Shaping a nanobody against a ThiS family protein

The starting design is a 121-residue nanobody (VHH) with no reliably modelled position on its target, a ThiS family protein from Thalassoglobus. Every structure and every effect on binding described here comes from computation, with no experiment behind it.

The target, possibly one domain of the protein: MPQIKVEFFGVPRLKAKVPFTHVEAGNVTEMLNALVREVPEFTQACVDEGQLSSECLLSINGVQFTRDVSTPLREGDEVLILSADVGG

The starting binder: QVQLQESGGGLVQPGGSLRLSCAASGRIEGRYLDSWFRQAPGKEREFVAVAYSRSGRTFYADSVQGRFTVSRDDAKNTVYLQMNSLKPEDTAVYYCAIVEPLNREGFLAYWGQGTQVTVSA

Here is the predicted structure of the unmutated complex.
């Protein structure tokens, strides 16, 4: 399984309570499932039925923005989880 | 379609400052994110900064926190990245991106062409 760095900003960071974590995952779906154990408050707030909240976006290696959970991941990928918006 | 044009890159000594500009050709109605990424030779592009259009809140990569500031001049439809206390490690091509979250599960991302910043030791 590829090892992935996951960074959090915005609401995701507030809920994750860490700036980043590492998980093993071959795609975004597997990444989100792995995050249940590592950052449970993030997944409770930002993941619903295996889908990322519409209030969140992913950036993969700074070149791909997506919400598609089937997106493949490779060893050493850096995934940034951002809020789509941050309330005042 | 929104087109982004970056400027303000160049060569600077360590400890110096630069301000990057990102001029947008059109306005986005609704929510959007003004963001900056950078890519050093041989490395993946990495996140630098983001500003949220509605709240005005900003977030920064840990490596630039306290040294870089993202802002917008709305009258000029231009995004800025103020870079202070520059280090050789900040050497990279800097990219502006504006991201528009859509109501129906999607988003649009607009990218600039990049501008080179070189901090020589």
């Amino acid at each position: 399984m590829p090892q992935i760095k996951v960074e959090f900003f915005g609401v995701p960071r507030l809920k994750a309570k860490v700036p980043f974590t590492h998980v093993e995952a071959g795609n975004v779906t597997e990444m989100l499932n792995a995050l249940v154990r590592e950052v449970p408050e993030f997944t409770q707030a930002c993941v619903d039925e295996g889908q990322l909240s519409s209030e969140c976006l992913l950036s993969i290696n700074g070149v791909q923005f997506t919400r598609d959970v089937s997106t493949p991941l490779r060893e050493g990928d850096e995934v940034l989880i951002l809020s789509a918006d941050v309330g005042g | 379609q929104v087109q982004l044009q970056e400027s303000g890159g160049g060569l600077v000594q360590p400890g110096g400052s630069l301000r990057l500009s990102c001029a947008a050709s059109g306005r986005i109605e609704g929510r959007y994110l003004d963001s900056w990424f950078r890519q050093a030779p041989g490395k993946e592009r990495e996140f630098v900064a983001v500003a949220y259009s509605r709240s005005g809140r900003t977030f920064y990569a840990d490596s630039v926190q306290g040294r870089f500031t993202v802002s917008r001049d709305d009258a000029k439809n231009t995004v800025y990245l103020q870079m202070n206390s520059l280090k050789p490690e900040d050497t990279a091509v800097y990219y502006c991106a504006i991201v528009e979250p859509l109501n129906r599960e999607g988003f649009l991302a607009y990218w600039g062409q990049g501008t080179q910043v070189t901090v020589s030791a």

Numbering runs sequentially along each chain, without an antibody scheme. All substitutions are in the binder, and each candidate is built on and compared with the running best, initially the starting design.

Q: What happens with Tyr52→Arg + Phe107→Tyr, in CDR2 and CDR3?

A: Predicted affinity falls. Neither version settles into a dependable pose, so contacts cannot explain the difference. The starting design stays.

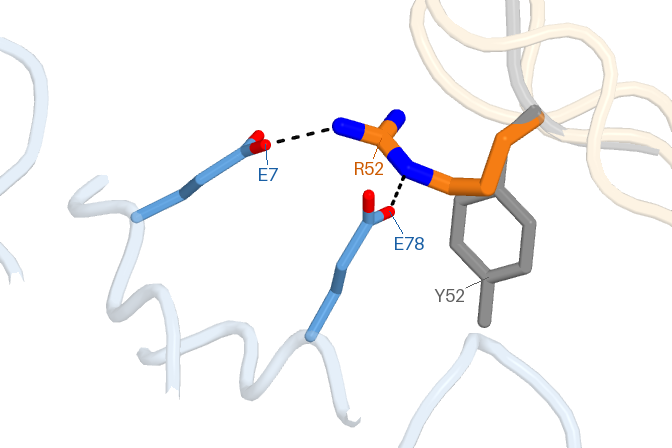
Tyr52→Arg near target Glu7 and Glu78, with the old binder laid onto the new pose; old side chains are gray, new ones orange and target residues blue. These views use one predicted model apiece and draw its polar contacts as dashes; the text goes by what most predictions agree on, which may be fewer bonds.

Q: How does Tyr32→Val + Phe59→Gln + Val99→Ile fare, with a substitution in each CDR?

A: It is predicted to strengthen binding. A defined pose appears, with Val32 against target Asp85 and Val86, and Ile99 against target Phe65. Gln59 rests on target Phe9 and hydrogen-bonds to the backbone of target Gly10, which a phenylalanine side chain cannot do. The credit cannot be divided, and all three enter the running best.

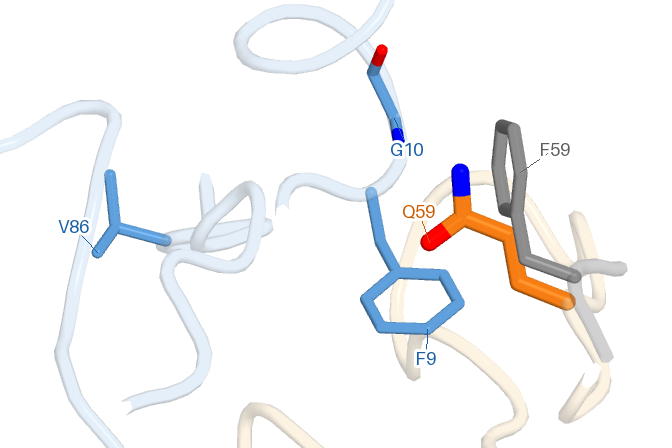
Phe59→Gln with target Phe9, Gly10 and Val86.

Q: What about Arg104→Pro + Glu105→Ile in CDR3?

A: Predicted affinity is essentially unchanged. Position 104 still hydrogen-bonds through its backbone to target Arg67. Position 105 keeps its backbone bonds to target Thr66 and Arg67 and its packing on Arg67 and Asp68. This reliance on the main chain may explain why both charges can go. Neither substitution is kept.

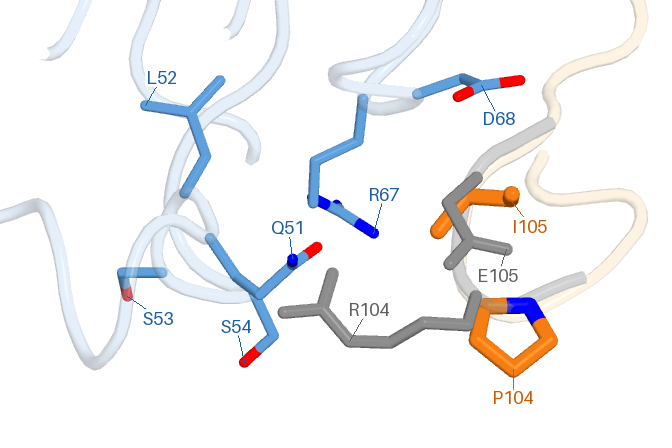
Arg104→Pro + Glu105→Ile with target Arg67, Asp68 and neighbors.

Q: And if Gly30→Asn in CDR1 accompanies Arg104→Pro?

A: The pair is computed to be about neutral. Position 30 makes no lasting contact either way, and Pro104 preserves the backbone bond to target Arg67. The running best stands.

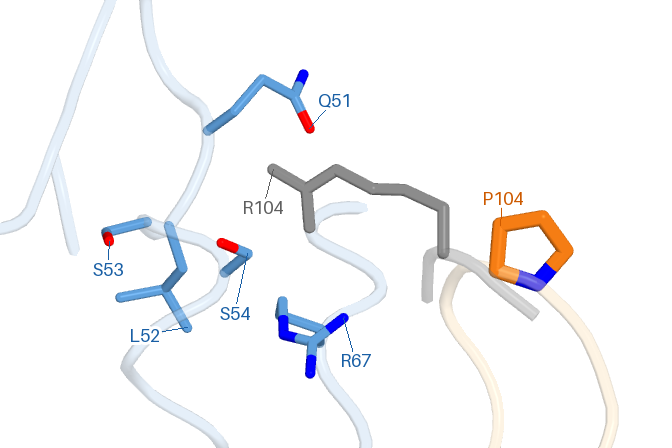
Arg104→Pro with target Arg67 and Gln51 through Ser54.

Q: What does Pro101→Gln + Glu105→Ile do in CDR3?

A: Predicted affinity rises. Gln101 grazes target Arg67 and Val86, where proline had no stable contact, while Ile105 repeats the glutamate's contacts. So small a difference hardly explains the gain, though removing proline may let the loop relax. Both substitutions carry forward.

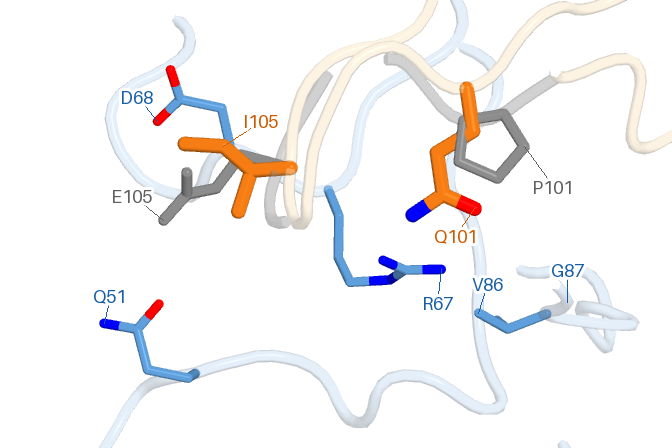
Pro101→Gln + Glu105→Ile with target Gln51, Arg67, Asp68, Val86 and Gly87.

Q: How does the interface respond to Gln59→Arg + Ile99→Arg?

A: The pair is predicted to weaken binding greatly, and the pose becomes uncertain. In the running best, Gln59 lies on target Phe9 and hydrogen-bonds to target Ser83, while Ile99 meets target Phe65. Long, charged side chains probably fit poorly at one or both of these aromatic spots. The candidate is dropped.

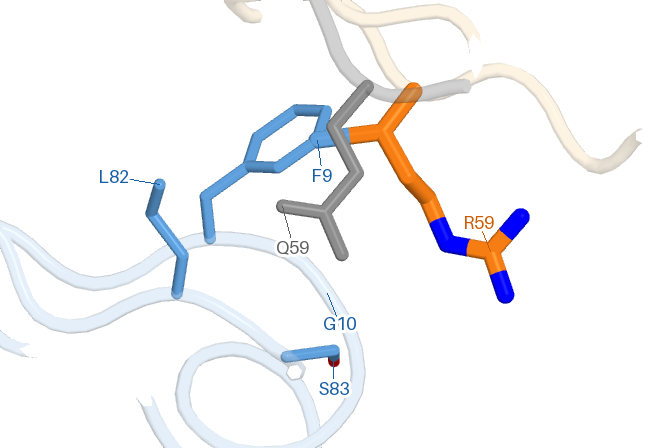
Gln59→Arg with target Phe9, Gly10, Leu82 and Ser83.

Q: What follows from Arg104→Lys + Ile105→Arg?

A: Predicted affinity falls steeply. With no dependable pose, the backbone bonds to target Thr66 and Arg67 can no longer be traced. Lysine conserves the charge at 104, so a plausible cause is repulsion between binder Arg105 and target Arg67. The running best is unchanged.

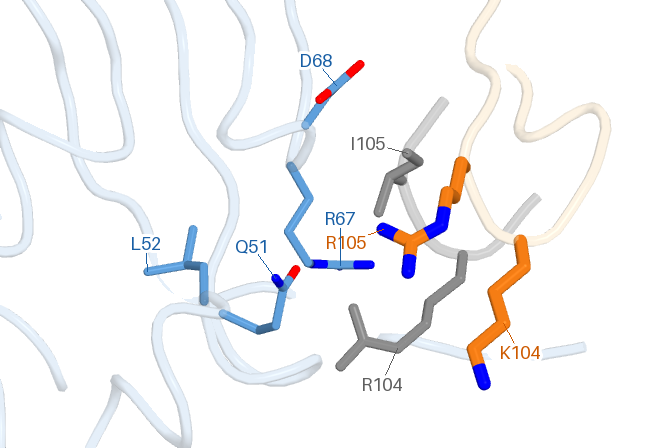
Arg104→Lys + Ile105→Arg, laid onto the earlier pose, with target Gln51, Leu52, Arg67 and Asp68.

Q: Where does Ser53→Arg + Gly106→Thr, in CDR2 and CDR3, lead?

A: It is computed to be favorable. Ser53 only brushes target Asp85, whereas Arg53 hydrogen-bonds to it through the binder's backbone. Positive charge may suit this acidic neighbor, although no salt bridge appears. Position 106 has no persistent contact as either residue. Both join the running best.

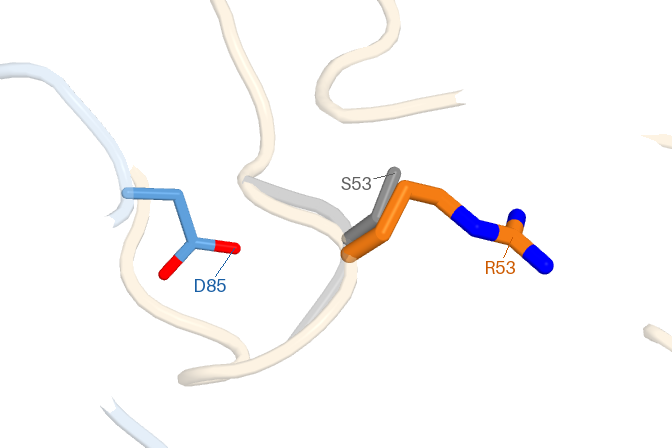
Ser53→Arg with target Asp85.

Q: What is the effect of Glu29→Pro + Val32→Tyr + Arg104→Pro?

A: Predicted affinity rises sharply. Val32 scarcely reaches target Asp85, but the restored tyrosine packs on target Asp85 and Gly88 and hydrogen-bonds to their backbones. A long ring with a hydroxyl tip seems well suited to this glycine-rich tail. Pro29 makes no lasting contact, and Pro104 keeps the bond to target Arg67.

Binder Leu33 and Val50 also come to rest on target Phe65, and binder Arg54 on target Val86. Tyr32 is the likeliest contributor, though it is not tested alone. This becomes the running best.

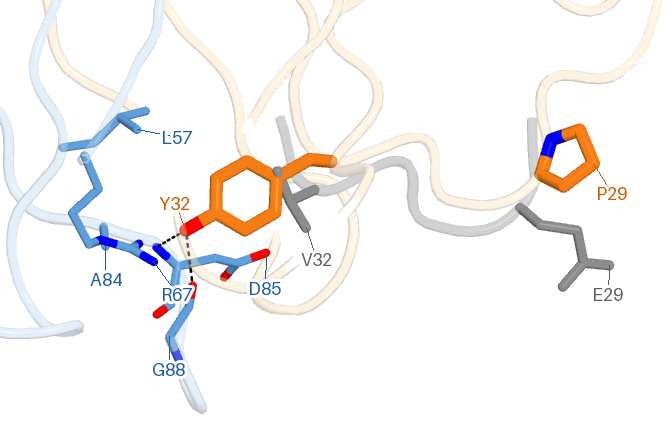
Glu29→Pro + Val32→Tyr with target Leu57, Arg67, Ala84, Asp85 and Gly88.

Q: What comes of Leu33→Gly + Gln59→Phe + Asn103→Thr, across all three CDRs?

A: Predicted affinity holds about level. Gly33 gives up target Phe65. Phe59 still touches target Ser83 but loses glutamine's bond to that backbone and its packing on target Leu82. Position 103 remains without steady contact.

Binder Val50 and Arg54 lose their packing too, while binder Glu44, Arg57 and Ala109 gain packing on target Glu78, Val86 and Phe65, respectively. Gains and losses may cancel, and nothing is carried forward.

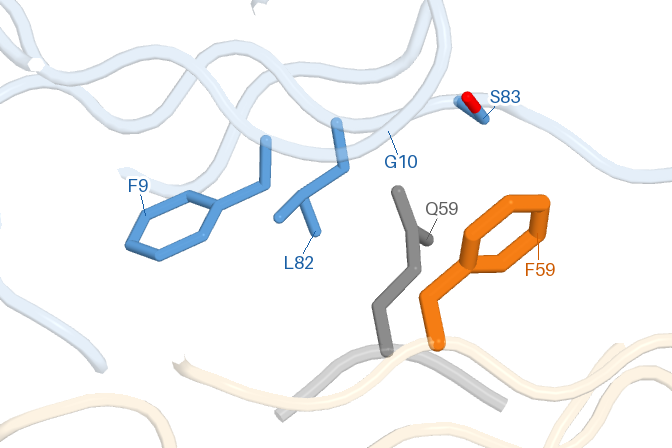
Gln59→Phe with target Phe9, Gly10, Leu82 and Ser83.

Q: How about Tyr52→Phe + Gln59→Leu + Pro104→Gly?

A: The set is computed to be strongly unfavorable. Phe52 still covers target Ser83 through Asp85, and Leu59 shifts to target Phe9 and Gly10, but both lose the hydrogen bond to the Ser83 backbone. Gly104 keeps its bond to target Arg67.

Binder Tyr32 also loses its bonds to the tail, which probably outweighs new packing by binder Ala109 and Trp111 on target Phe65. The running best stays.

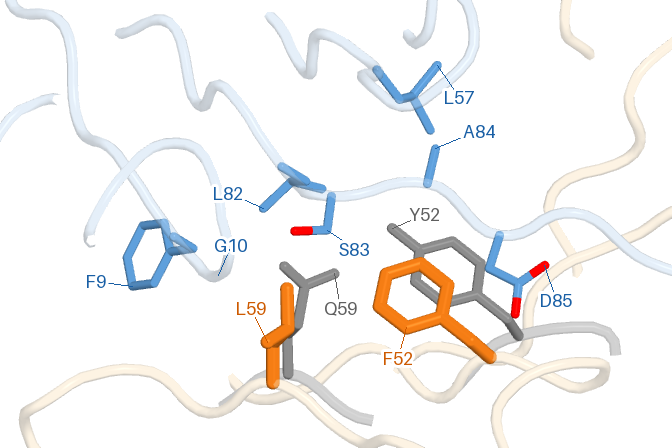
Tyr52→Phe + Gln59→Leu with target Phe9, Gly10, Leu57 and Leu82 through Asp85.

Q: What does Tyr32→Glu + Ser55→Leu + Ile105→Pro bring?

A: It is predicted to weaken binding severely, leaving no reliable pose. Each substitution offers a possible cause. Glu32 puts negative charge near target Asp85, Leu55 lacks the hydroxyl with which serine bonds to that aspartate, and Pro105 has no backbone NH to offer around target Thr66 and Arg67. All are discarded.

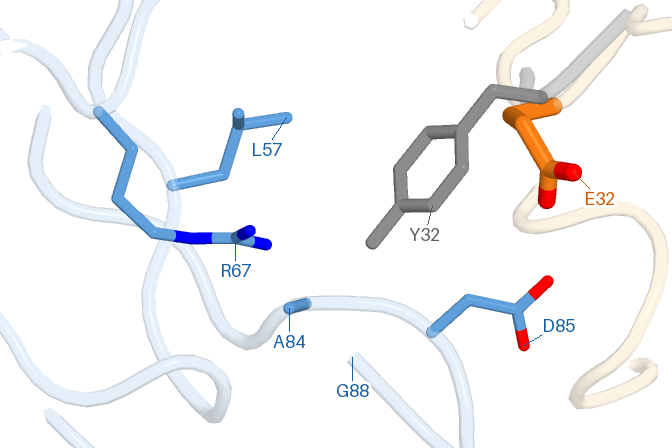
Tyr32→Glu, laid onto the earlier pose, with target Leu57, Arg67, Ala84, Asp85 and Gly88.

Q: And Ser35→Arg + Gln59→Pro, in CDR1 and CDR2?

A: Predicted affinity falls a long way, and the binder's placement becomes uncertain. Ser35 just touches target Phe65, so arginine may find too little room. Proline cannot reproduce Gln59's bond to target Ser83 and may distort the binder's strand. Neither is adopted.

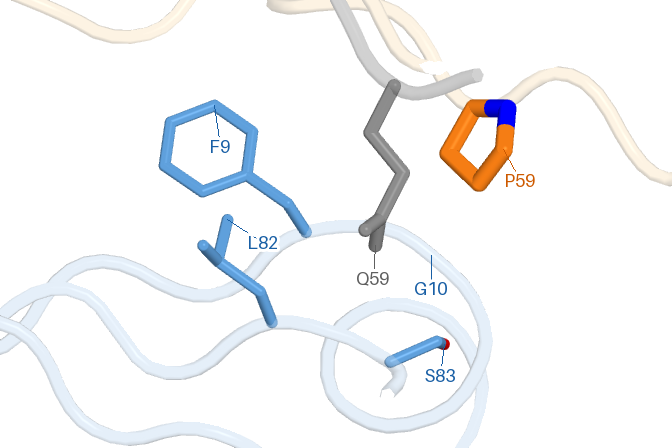
Gln59→Pro with target Phe9, Gly10, Leu82 and Ser83.

Q: What results from Tyr52→Trp + Arg54→Lys + Pro104→Asp?

A: This is computed to be highly unfavorable. Trp52 keeps tyrosine's contacts and adds target Leu57, and Asp104 retains the backbone bond to target Arg67. Lys54, however, trades target Asp85 and Val86 for Gly87 and Gly88. Binder Tyr32 loses target Gly88, and binder Val50 loses target Phe65. A rearranged hold on the tail may be the cost. The running best stands.

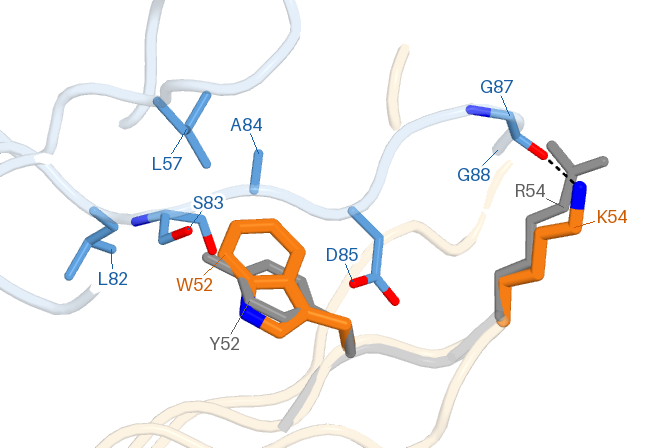
Tyr52→Trp + Arg54→Lys with target Leu57, Leu82 through Asp85, Gly87 and Gly88.

Q: How does Leu33→Thr + Gln59→Leu + Phe107→Tyr compare?

A: Predicted affinity falls markedly. Tyr107 keeps phenylalanine's packing on target Leu57, Phe65, Thr66 and Arg67. Thr33 leaves target Phe65 and only grazes target Asp85, while Leu59 again abandons target Leu82 and Ser83 for Phe9 and Gly10.

Binder Arg53 and Arg54 gain contacts with target Asp85, and binder Ala109 with target Phe65, but Tyr32 loses its bonds to the tail. Both Leu59 candidates share that loss, which suggests a link without proving one. The set is dropped.

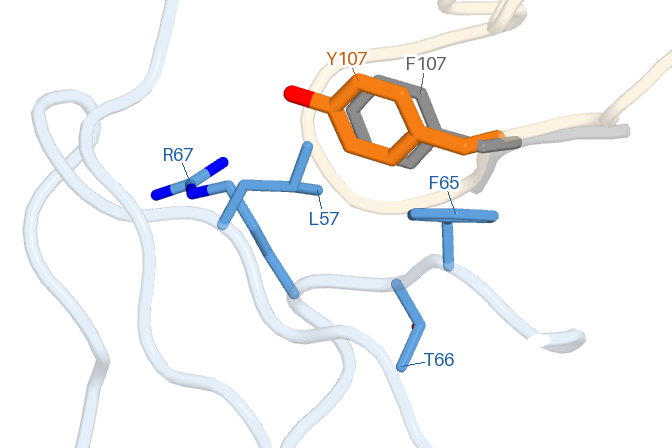
Phe107→Tyr with target Leu57, Phe65, Thr66 and Arg67.

Q: What happens with Ser55→Asp + Phe107→Gly?

A: The pair is predicted to weaken binding drastically, and no clear pose survives. Asp55 would face target Asp85 with a like charge, while Gly107 removes the ring lying on target Leu57 and Phe65 through Arg67. Either could account for the result, and neither is kept.

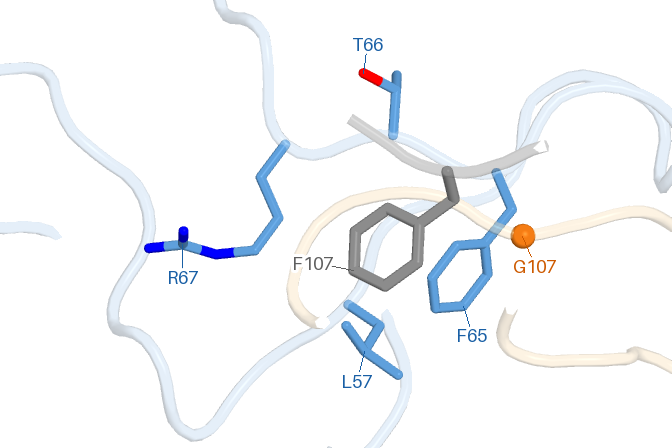
Phe107→Gly with target Leu57, Phe65, Thr66 and Arg67.

Q: What about Tyr32→Met + Leu33→Val, side by side in CDR1?

A: It is computed to be very unfavorable. Met32 holds neither target Asp85 nor Gly88, and Val33 no longer meets target Phe65. Binder Val50 also loses Phe65, and binder Arg54 and Ser55 lose packing on target Val86. Since an earlier candidate tolerates glycine at 33, the missing tyrosine is the likelier cause. The running best remains.

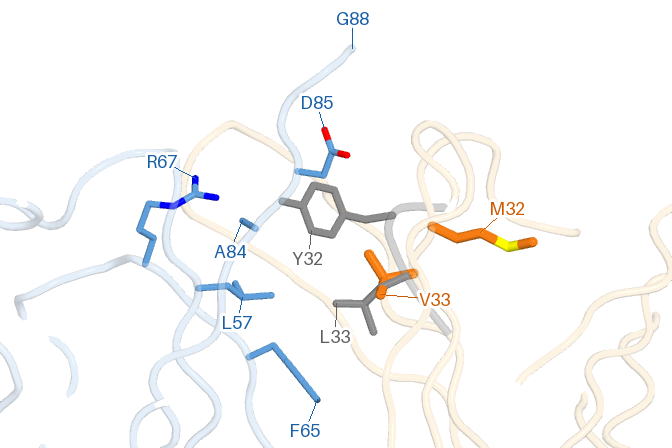
Tyr32→Met + Leu33→Val with target Leu57, Phe65, Arg67, Ala84, Asp85 and Gly88.

Q: Where does Tyr52→Lys + Gln59→Ile + Ala109→Lys take the design?

A: Predicted affinity falls heavily, and the pose is unresolved. Lys52 removes the ring covering target Ser83 through Asp85, and Ile59 lacks a polar group for the Ser83 backbone. In CDR3, Lys109 adds bulk and charge where alanine skims target Val63. Any of these may contribute, and all are set aside.

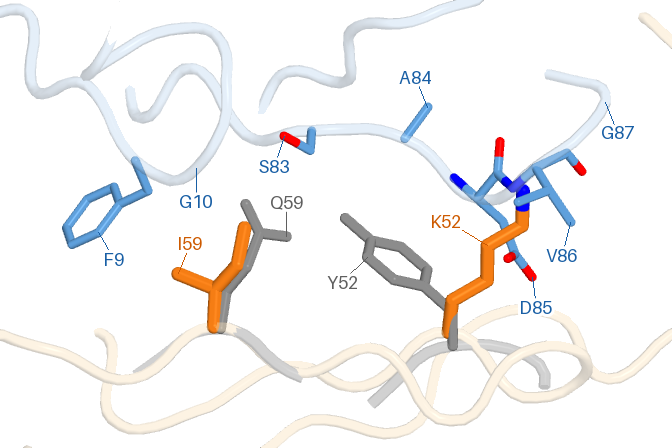
Tyr52→Lys + Gln59→Ile, laid onto the earlier pose, with target Phe9, Gly10 and Ser83 through Gly87.

Q: What does Gly30→Asn + Leu33→Gly do in CDR1?

A: It is predicted to strengthen binding, although neither new residue holds a steady contact. Position 33 and binder Val50 give up target Phe65, and binder Arg54 stops packing on target Val86. In exchange, binder Phe37, Tyr52 and Ala109 gain packing on target Leu80, Leu57 and Phe65, respectively. Removing leucine may let the surfaces settle together differently, but each substitution has also appeared in a neutral candidate, so neither earns sole credit. Both are kept.

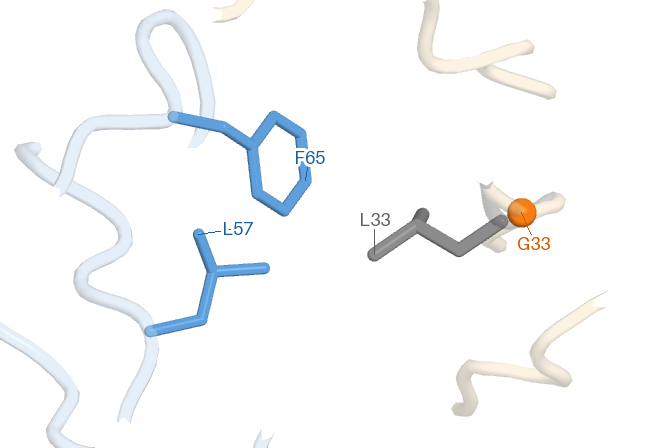
Leu33→Gly with target Leu57 and Phe65.

That last candidate is the best overall, with a confidently modelled interface and predicted affinity far above that of the start. It carries Glu29→Pro + Gly30→Asn + Leu33→Gly + Ser53→Arg + Phe59→Gln + Val99→Ile + Pro101→Gln + Arg104→Pro + Glu105→Ile + Gly106→Thr, and position 32 is tyrosine again.

The final binder: QVQLQESGGGLVQPGGSLRLSCAASGRIPNRYGDSWFRQAPGKEREFVAVAYRRSGRTQYADSVQGRFTVSRDDAKNTVYLQMNSLKPEDTAVYYCAIIEQLNPITFLAYWGQGTQVTVSA

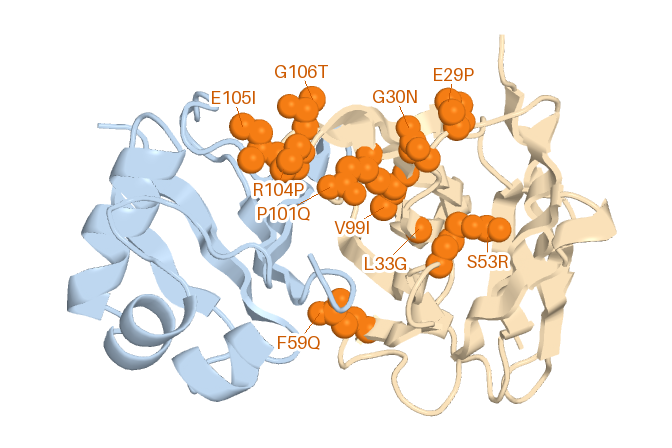
The final complex, with the target pale blue, the binder pale orange and side chains that differ from the start as orange spheres.

What does this target want from a binder? Along its tail, from Ser83 to Gly88, the predictions favor side chains that both pack and hydrogen-bond. These are binder Tyr32 on target Asp85 and Gly88, Tyr52 and Gln59 at the Ser83 backbone, and a small Ser55 at Asp85, supported by Arg54 and Arg57.

Around target Leu57 and Phe65, they favor nonpolar cover from binder Ile99, Phe107 and a small Ala109, while position 33 needs no side chain. Binder Pro104 and Ile105 hold target Thr66 through Asp68 largely by backbone bonds. The framework contributes too: binder Phe37 and Phe47 meet target Leu80, Arg45 and Trp111 meet target Gly62, and Asp62 forms a salt bridge with target Arg13.

Because the substitutions come in groups, the cautions are inferences. The predictions disfavor acidic residues at binder 32 or 55, basic residues at 35, 52, 59, 99, 105 or 109, proline at 59 or 105, aliphatic replacements for Gln59, and loss of the rings at 32, 52 or 107.